The target is a bacterial NADH pyrophosphatase, an enzyme that cleaves the pyrophosphate linkage of NADH.

Target sequence: MVDYKFCPKCGNILRLRRIKSNEPEYLVCEGCSFVFYLDPKVAACTICTIDGKIPLLKRSIEPSYGKWVFPGGYVSRGERVEDAAIRETKEEVNLDVRLRDLVGIYSYTGRPVIIIVYSAEVIGGELKACDECLEVKTFAPDEIPWDELAFQSTKDALMDYIKKTFTGF

The starting binder is a 68-residue miniprotein: RPDYTLFLFYDEDEDIYEAVAFFKASPELERRRVQEILEAFDELGYDALSKKKEGKTAFRAIPKSRRQ

Predicted structure:
Amino acid sequence: MVDYKFCPKCGNILRLRRIKSNEPEYLVCEGCSFVFYLDPKVAACTICTIDGKIPLLKRSIEPSYGKWVFPGGYVSRGERVEDAAIRETKEEVNLDVRLRDLVGIYSYTGRPVIIIVYSAEVIGGELKACDECLEVKTFAPDEIPWDELAFQSTKDALMDYIKKTFTGF
Amino acid sequence: RPDYTLFLFYDEDEDIYEAVAFFKASPELERRRVQEILEAFDELGYDALSKKKEGKTAFRAIPKSRRQ
């Protein structure tokens, strides 16, 4: 967890202060009274199917080094969530995709990240592991390595995706 | 069971099950397992249908009390 000590506006010390009763404490600048609100991070991700199988990548960084996840990454300030999902998919696994449906939004008490997952259709590119991943592989739903998935959101989103995509007549 | 994997989903609002099974078995064993799944839903009080498509079998089960 990053520990913020100094005000980005004036350089004076930030201290935890309770501004209102019944609210959590916030970092407040001792010099200029700036309140440093910590924003959640937003990740945008895609899940797609190629010939009945779901592409996953093996993470090359912490957390969860060596565990499997679908493509995705942080949304930049000013970037549309949809564009981030498409961009990250190209960057990580070299697929050009068109978004279809929202699979879900995943957030957990005490976690700083909101994960937004779309289903997507492959419209181009060629699946390969780019510099940000150790390996890329496709898994049929019954082949998914559930015990080796990177995050709870990975498990939850893959189950929601399977329900949406593989059930029904 | 080592001869198939079943994903089972329940819609609490509609009281409907949906499922999909992926089989690693002969067609004869597969048909027997599908029948066993349908019978399990029947014993739970649900009328279930199955449909095979693209290497998997989908199921939908609706309560017998709701079929009219």

The site lies toward the end of the target chain. Helices contribute Pro141, Asp142, Met159, Ile162, Lys163, Thr165 and Phe166, while loops supply Trp146 and the tail of Thr167, Gly168 and Phe169. The binder meets this largely nonpolar surface mainly with side chains from four β-strands.

All structures and binding outcomes here are computed predictions, and none has been measured. Each variant is made from, and compared with, the best design so far, called the reference.

## Variant 1: position 56

From what the model says, changing lysine 56 to tyrosine likely enhances binding. In a binder loop, Lys56 rests against the target's Phe166. Tyrosine keeps that contact and adds a hydrogen bond to the Phe166 backbone, while the binder's Glu18 gains contact with Thr167. An aromatic ring with a polar tip plausibly suits this spot better than a flexible, charged chain. This variant becomes the reference.

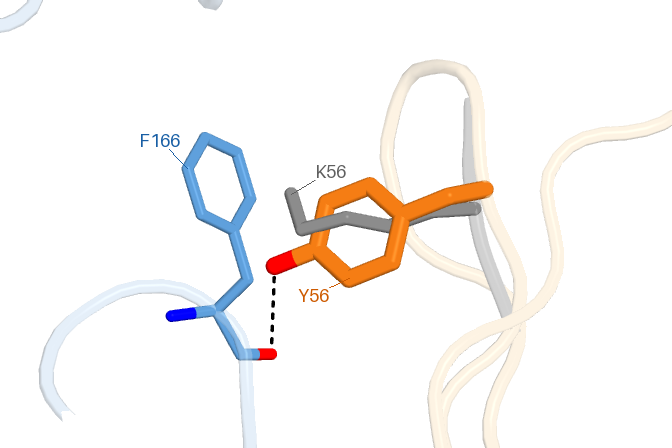
Lysine 56 to tyrosine beside the target's Phe166, with the old side chain gray, the new one orange and target residues blue. The close-ups each come from a single predicted structure, whose polar contacts are dashed; only those that persist from model to model count as bonds in the text.

## Variant 2: position 7

If the binder is given isoleucine in place of phenylalanine 7, it will likely bind the target far worse. From the first strand, Phe7 spans the target's Pro141, Trp146, Met159 and Ile162, whereas isoleucine reaches only Pro141. The replacement is still hydrophobic, but appears too short to fill this patch. Phe7 stays.

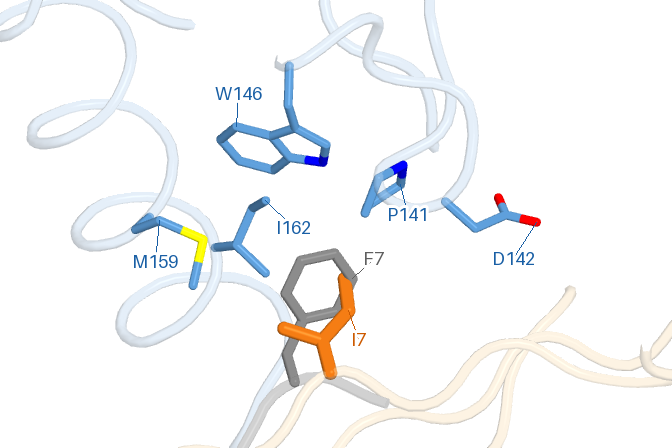
Phenylalanine 7 to isoleucine, with the target's Pro141, Asp142, Trp146, Met159 and Ile162.

## Variant 3: position 22

In this prediction, changing phenylalanine 22 to leucine renders the binder much less sticky toward the target. Both side chains, on the second strand, touch the target's Pro141 and Asp142, and the variant even gains a salt bridge from the binder's Lys24 to Asp142. The contacts do not explain the loss, though a flat ring may cover the proline more snugly. Phe22 is retained.

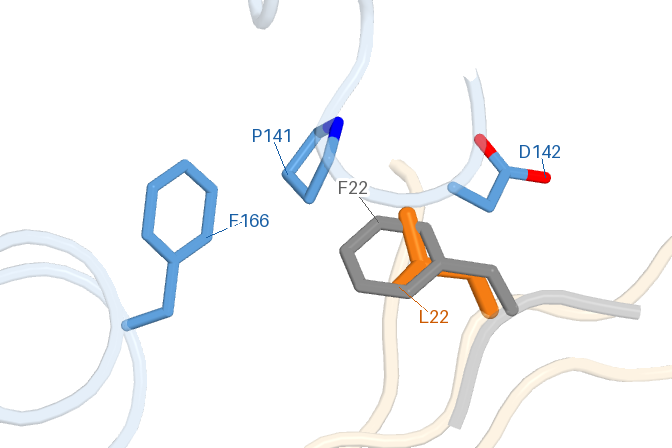
Phenylalanine 22 to leucine, with the target's Pro141, Asp142 and Phe166.

## Variant 4: position 58

Alanine 58 to proline — predicted call: better. On the fourth strand, Ala58 touches the target's Phe169, and proline extends the contact to Thr167. The binder's Lys51 and Lys53 gain hydrogen bonds to the Phe169 backbone, and Lys24 pairs with Asp142. In exchange, Phe9 leaves Ile162, and the hydrogen bonds from Lys53 to Gly168 and from Tyr56 to Phe166 disappear. The compact, rigid ring may help seat the target's tail. Pro58 joins Tyr56 in the reference.

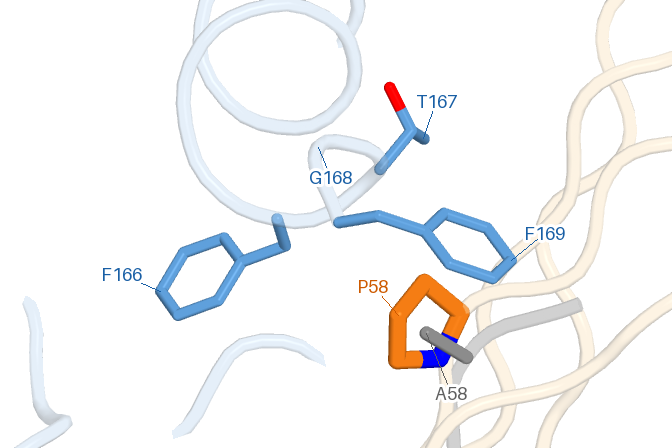
Alanine 58 to proline, with the target's Phe166, Thr167, Gly168 and Phe169.

## Variant 5: positions 19 and 22

According to the model, alanine 19 to valine together with phenylalanine 22 to leucine likely diminishes binding sharply. In the reference's second strand, Ala19 only grazes the target's Thr167, while Phe22 lies against Pro141, Asp142 and Phe166. The variant cannot be placed reliably on the target. Leu22 is already unfavorable alone and may account for this, leaving the effect of valine unknown. Neither is kept.

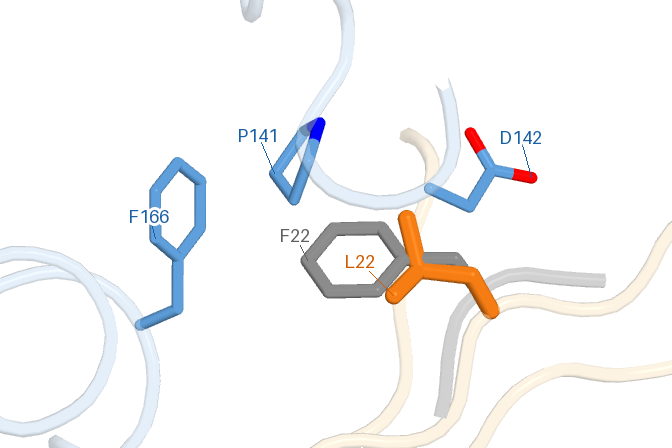
Phenylalanine 22 to leucine, with the target's Pro141, Asp142 and Phe166.

## Variant 6: positions 7 and 58

Given phenylalanine 7 to tryptophan and proline 58 to valine, the binder will likely bind far worse. Phe7 normally covers the target's patch around Trp146, and Pro58 meets Thr167 and Phe169, but the variant has no dependable bound arrangement. Tryptophan may be too bulky, or valine may seat the tail poorly; the pair cannot separate these possibilities. The reference stands.

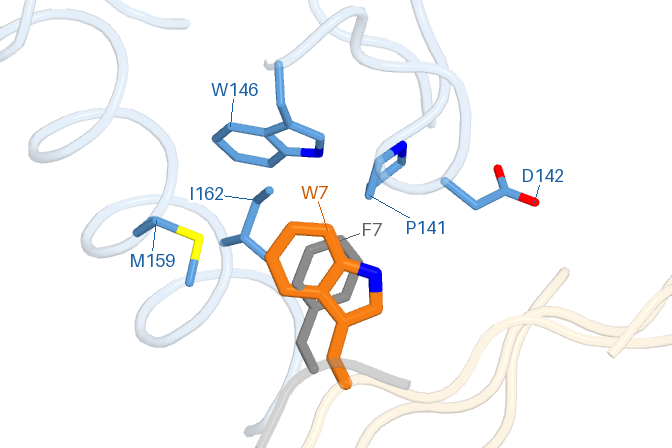
Phenylalanine 7 to tryptophan, with the target's Pro141, Asp142, Trp146, Met159 and Ile162.

## Variant 7: position 20

As modelled, valine 20 to proline makes the binder far less sticky. Val20 presses against the target's Phe166 and Thr167 from the second strand, and with proline no convincing complex emerges. Proline lacks the amide hydrogen used in strand pairing, so it may disrupt the sheet here, even though position 58 accommodates it. Val20 remains.

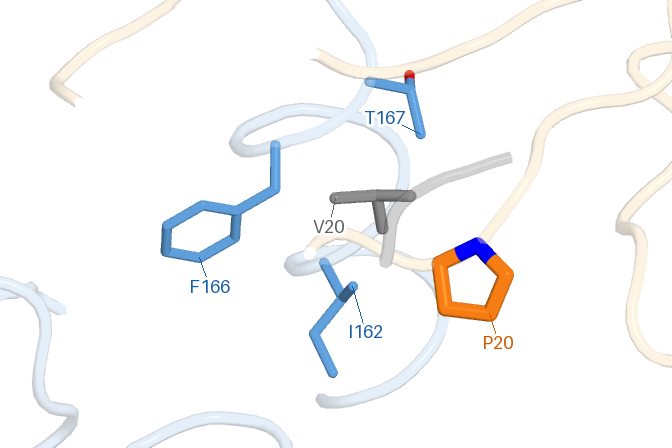
Valine 20 to proline, laid onto the reference pose, with the target's Ile162, Phe166 and Thr167.

## Variant 8: position 58

Proline 58 to lysine — predicted call: worse. Lysine keeps proline's contacts with the target's Thr167 and Phe169 and adds Gly168, whose backbone forms hydrogen bonds with both Lys58 and the binder's Glu18. However, the binder's Lys51 and Lys53 lose their hydrogen bonds to Phe169, and Lys53 no longer lies against it. The long side chain seems to shift the tail into a less favorable arrangement. Pro58 is retained.

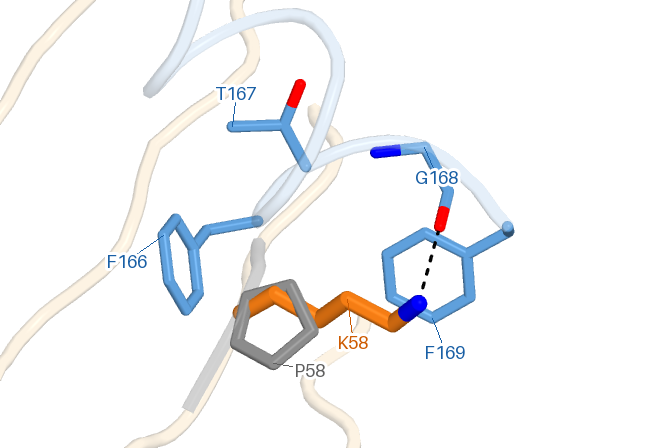
Proline 58 to lysine, with the target's Phe166, Thr167, Gly168 and Phe169.

## Variant 9: position 7

The model indicates that phenylalanine 7 to leucine likely weakens binding greatly. Leucine touches only the target's Ile162, giving up Pro141, Trp146 and Met159, and the binder's Phe22 loses Phe166. Isoleucine and leucine thus each hold a different edge of the patch, suggesting that the ring's breadth is needed to bridge it. Phe7 stays.

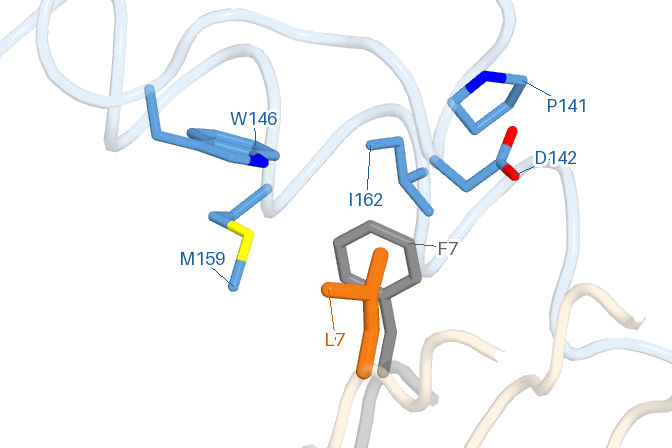
Phenylalanine 7 to leucine, with the target's Pro141, Asp142, Trp146, Met159 and Ile162.

## Variant 10: positions 18 and 56

If the binder receives glutamate 18 to serine and tyrosine 56 to valine, it will likely bind much worse. On the second strand, serine merely brushes the target's Thr167, where glutamate rests against it, and valine gives up tyrosine's contact with Phe166. The binder's Lys51 and Lys53 lose their hydrogen bonds to Phe169; Phe9 regaining Ile162 and Lys53 bonding to Gly168 evidently do not compensate. Both replacements shorten the binder's reach, but neither can be blamed alone. Both are discarded.

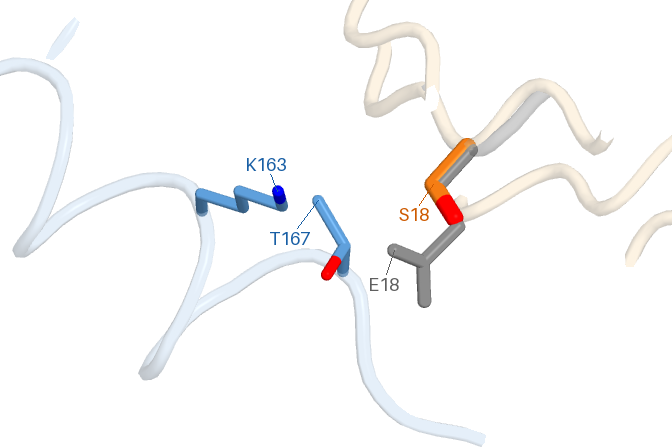
Glutamate 18 to serine, with the target's Lys163 and Thr167.

## Variant 11: positions 5 and 18

In the computed comparison, threonine 5 to arginine with glutamate 18 to tyrosine leaves the binder far less sticky. Thr5, on the first strand, touches the target's Asp142, and Glu18 touches Thr167. Arginine could in principle pair with the aspartate, yet the variant finds no trustworthy placement. Either larger side chain might crowd the interface, and the cause is unresolved. The reference is unchanged.

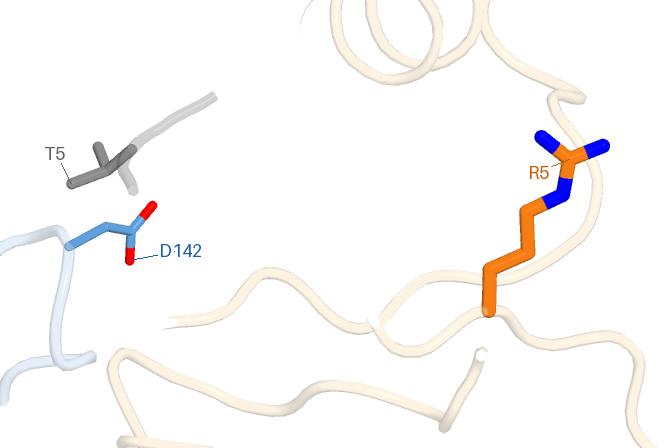
Threonine 5 to arginine, laid onto the reference pose, with the target's Asp142.

## Variant 12: positions 24 and 25

Lysine 24 to arginine with alanine 25 to valine — predicted call: better. Both lie in a binder loop. Arginine preserves the salt bridge to the target's Asp142, while neither residue at 25 makes lasting target contact. The binder's Lys51 loses its hydrogen bond to Phe169. The contacts offer no clear explanation: arginine may engage the carboxylate more favorably, or valine may steady the loop. Both substitutions enter the reference.

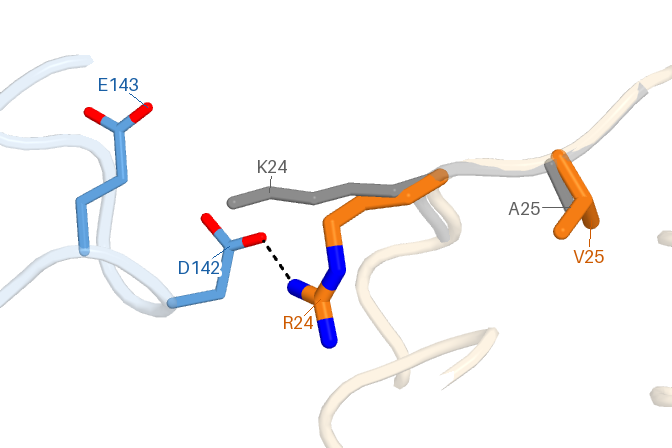
Lysine 24 to arginine and alanine 25 to valine, with the target's Asp142 and Glu143.

## Variant 13: position 9

From what the model says, phenylalanine 9 to alanine likely diminishes binding severely. Phe9, on the first strand, lies across the target's Met159, Lys163 and Thr167. With only a methyl group there, the binder has no reliable position on the target. Removing the ring probably leaves a gap beside Phe7 in the nonpolar center of the interface. Phe9 is kept.

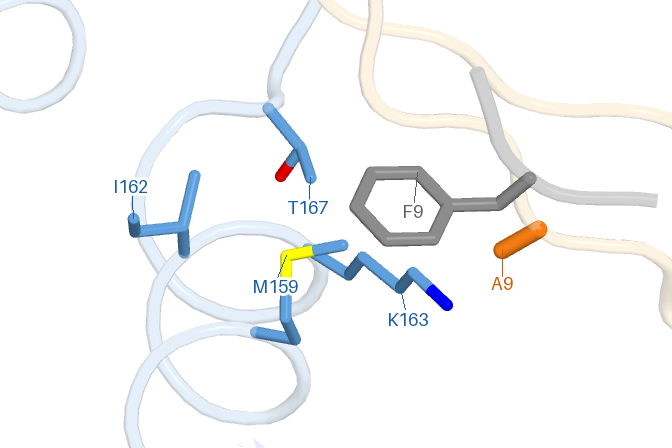
Phenylalanine 9 to alanine, with the target's Met159, Ile162, Lys163 and Thr167.

## Variant 14: position 59

With phenylalanine 59 changed to lysine, the binder will likely bind far worse. Phe59, on the fourth strand, makes only glancing contact with the target's Phe169, yet the variant yields no credible complex. So small a contact hardly explains the result. Because strand side chains alternate faces, Phe59 may support the binder's own core, where a charge would be costly. It remains in place.

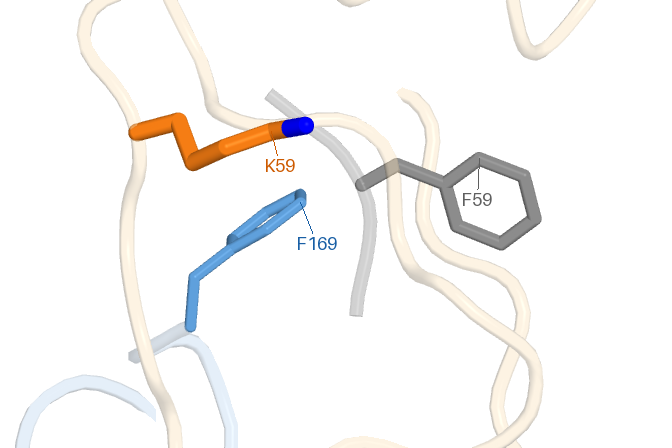
Phenylalanine 59 to lysine, laid onto the reference pose, with the target's Phe169.

## Variant 15: position 49

In this prediction, leucine 49 to phenylalanine renders the binder no more or less sticky, or nearly so. From the third strand, either side chain rests against the target's Phe169. A nonpolar neighbor seems sufficient here, with no evident reward for a ring. The reference keeps Leu49.

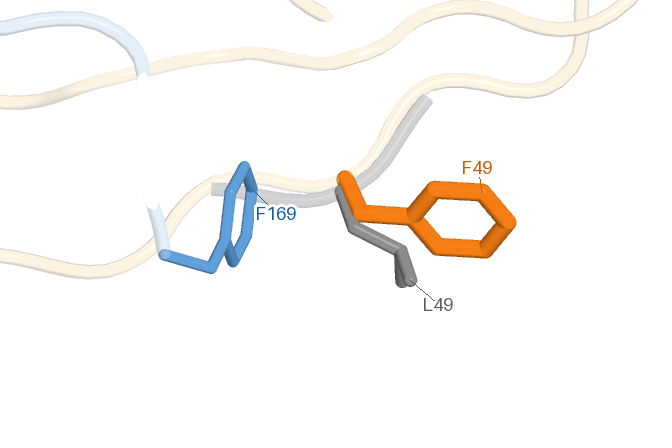
Leucine 49 to phenylalanine, with the target's Phe169.

## Variant 16: position 53

Lysine 53 to aspartate — predicted call: worse. From a binder loop, Lys53 lies along the target's Phe169 and forms a hydrogen bond to its backbone. Aspartate keeps neither interaction, and a new salt bridge between the binder's Glu18 and the target's Lys163 does not make up the difference. A short, negative side chain is probably a poor partner for the backbone oxygens at the chain's end. Lys53 stays.

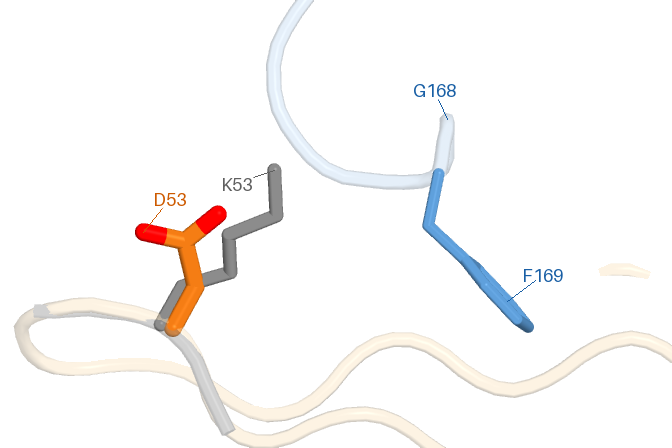
Lysine 53 to aspartate, with the target's Gly168 and Phe169.

## Variant 17: positions 7 and 9

By the model's account, phenylalanine 7 to asparagine with phenylalanine 9 to methionine likely reduces binding drastically. Together the original rings cover the target's Pro141, Trp146, Met159, Ile162, Lys163 and Thr167; without them, no bound arrangement is dependable. Polar asparagine seems ill suited to this surface, although methionine's share of the loss is unknown. Neither is adopted.

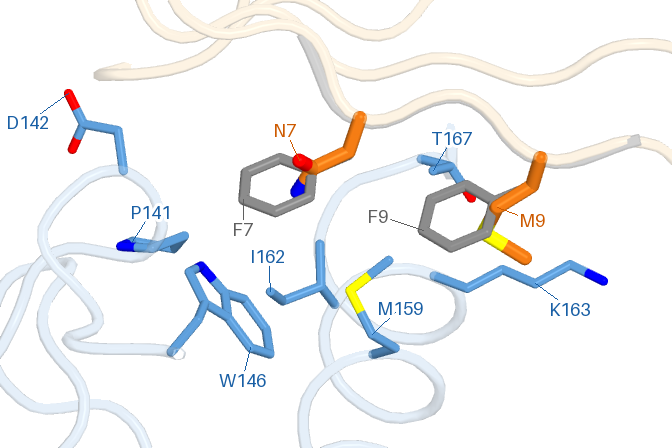
Phenylalanine 7 to asparagine and phenylalanine 9 to methionine, laid onto the reference pose, with target residues including Pro141, Trp146, Met159, Ile162, Lys163 and Thr167.

## What the target asks of a binder

The best design is variant 12, which carries Arg24, Val25, Tyr56 and Pro58. It is predicted to bind far better than the starting design, through a confidently modelled interface.

Final sequence: RPDYTLFLFYDEDEDIYEAVAFFRVSPELERRRVQEILEAFDELGYDALSKKKEGYTPFRAIPKSRRQ

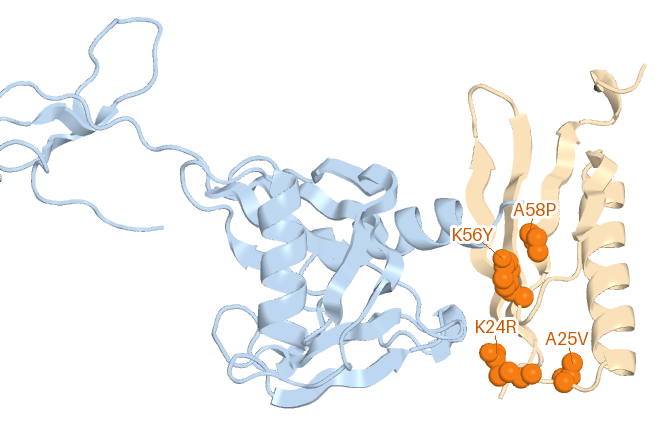
The final complex, with the target pale blue, the binder pale orange and side chains that differ from the start as orange spheres.

The predictions favor an aromatic center on the binder's sheet: Phe7 bridging the target's Pro141, Trp146, Met159 and Ile162, Phe9 across Met159 and Lys163, and Phe22 over Pro141, with Val20 against Phe166. Around the target's Phe166 and tail, they favor tyrosine at binder position 56, compact proline at 58, and lysine at 53 to reach the Phe169 backbone. Position 49 accepts leucine or phenylalanine. At the other edge, a positive residue at 24 pairs with the target's Asp142, with arginine favored in combination with Val25.

The predictions argue against trading the central rings for smaller side chains, even hydrophobic ones, and against proline at 20, aspartate at 53, and lysine at 58 or 59. A new hydrogen bond or salt bridge is no assurance of better predicted binding when it comes at the expense of nonpolar fit or the hold on Phe169.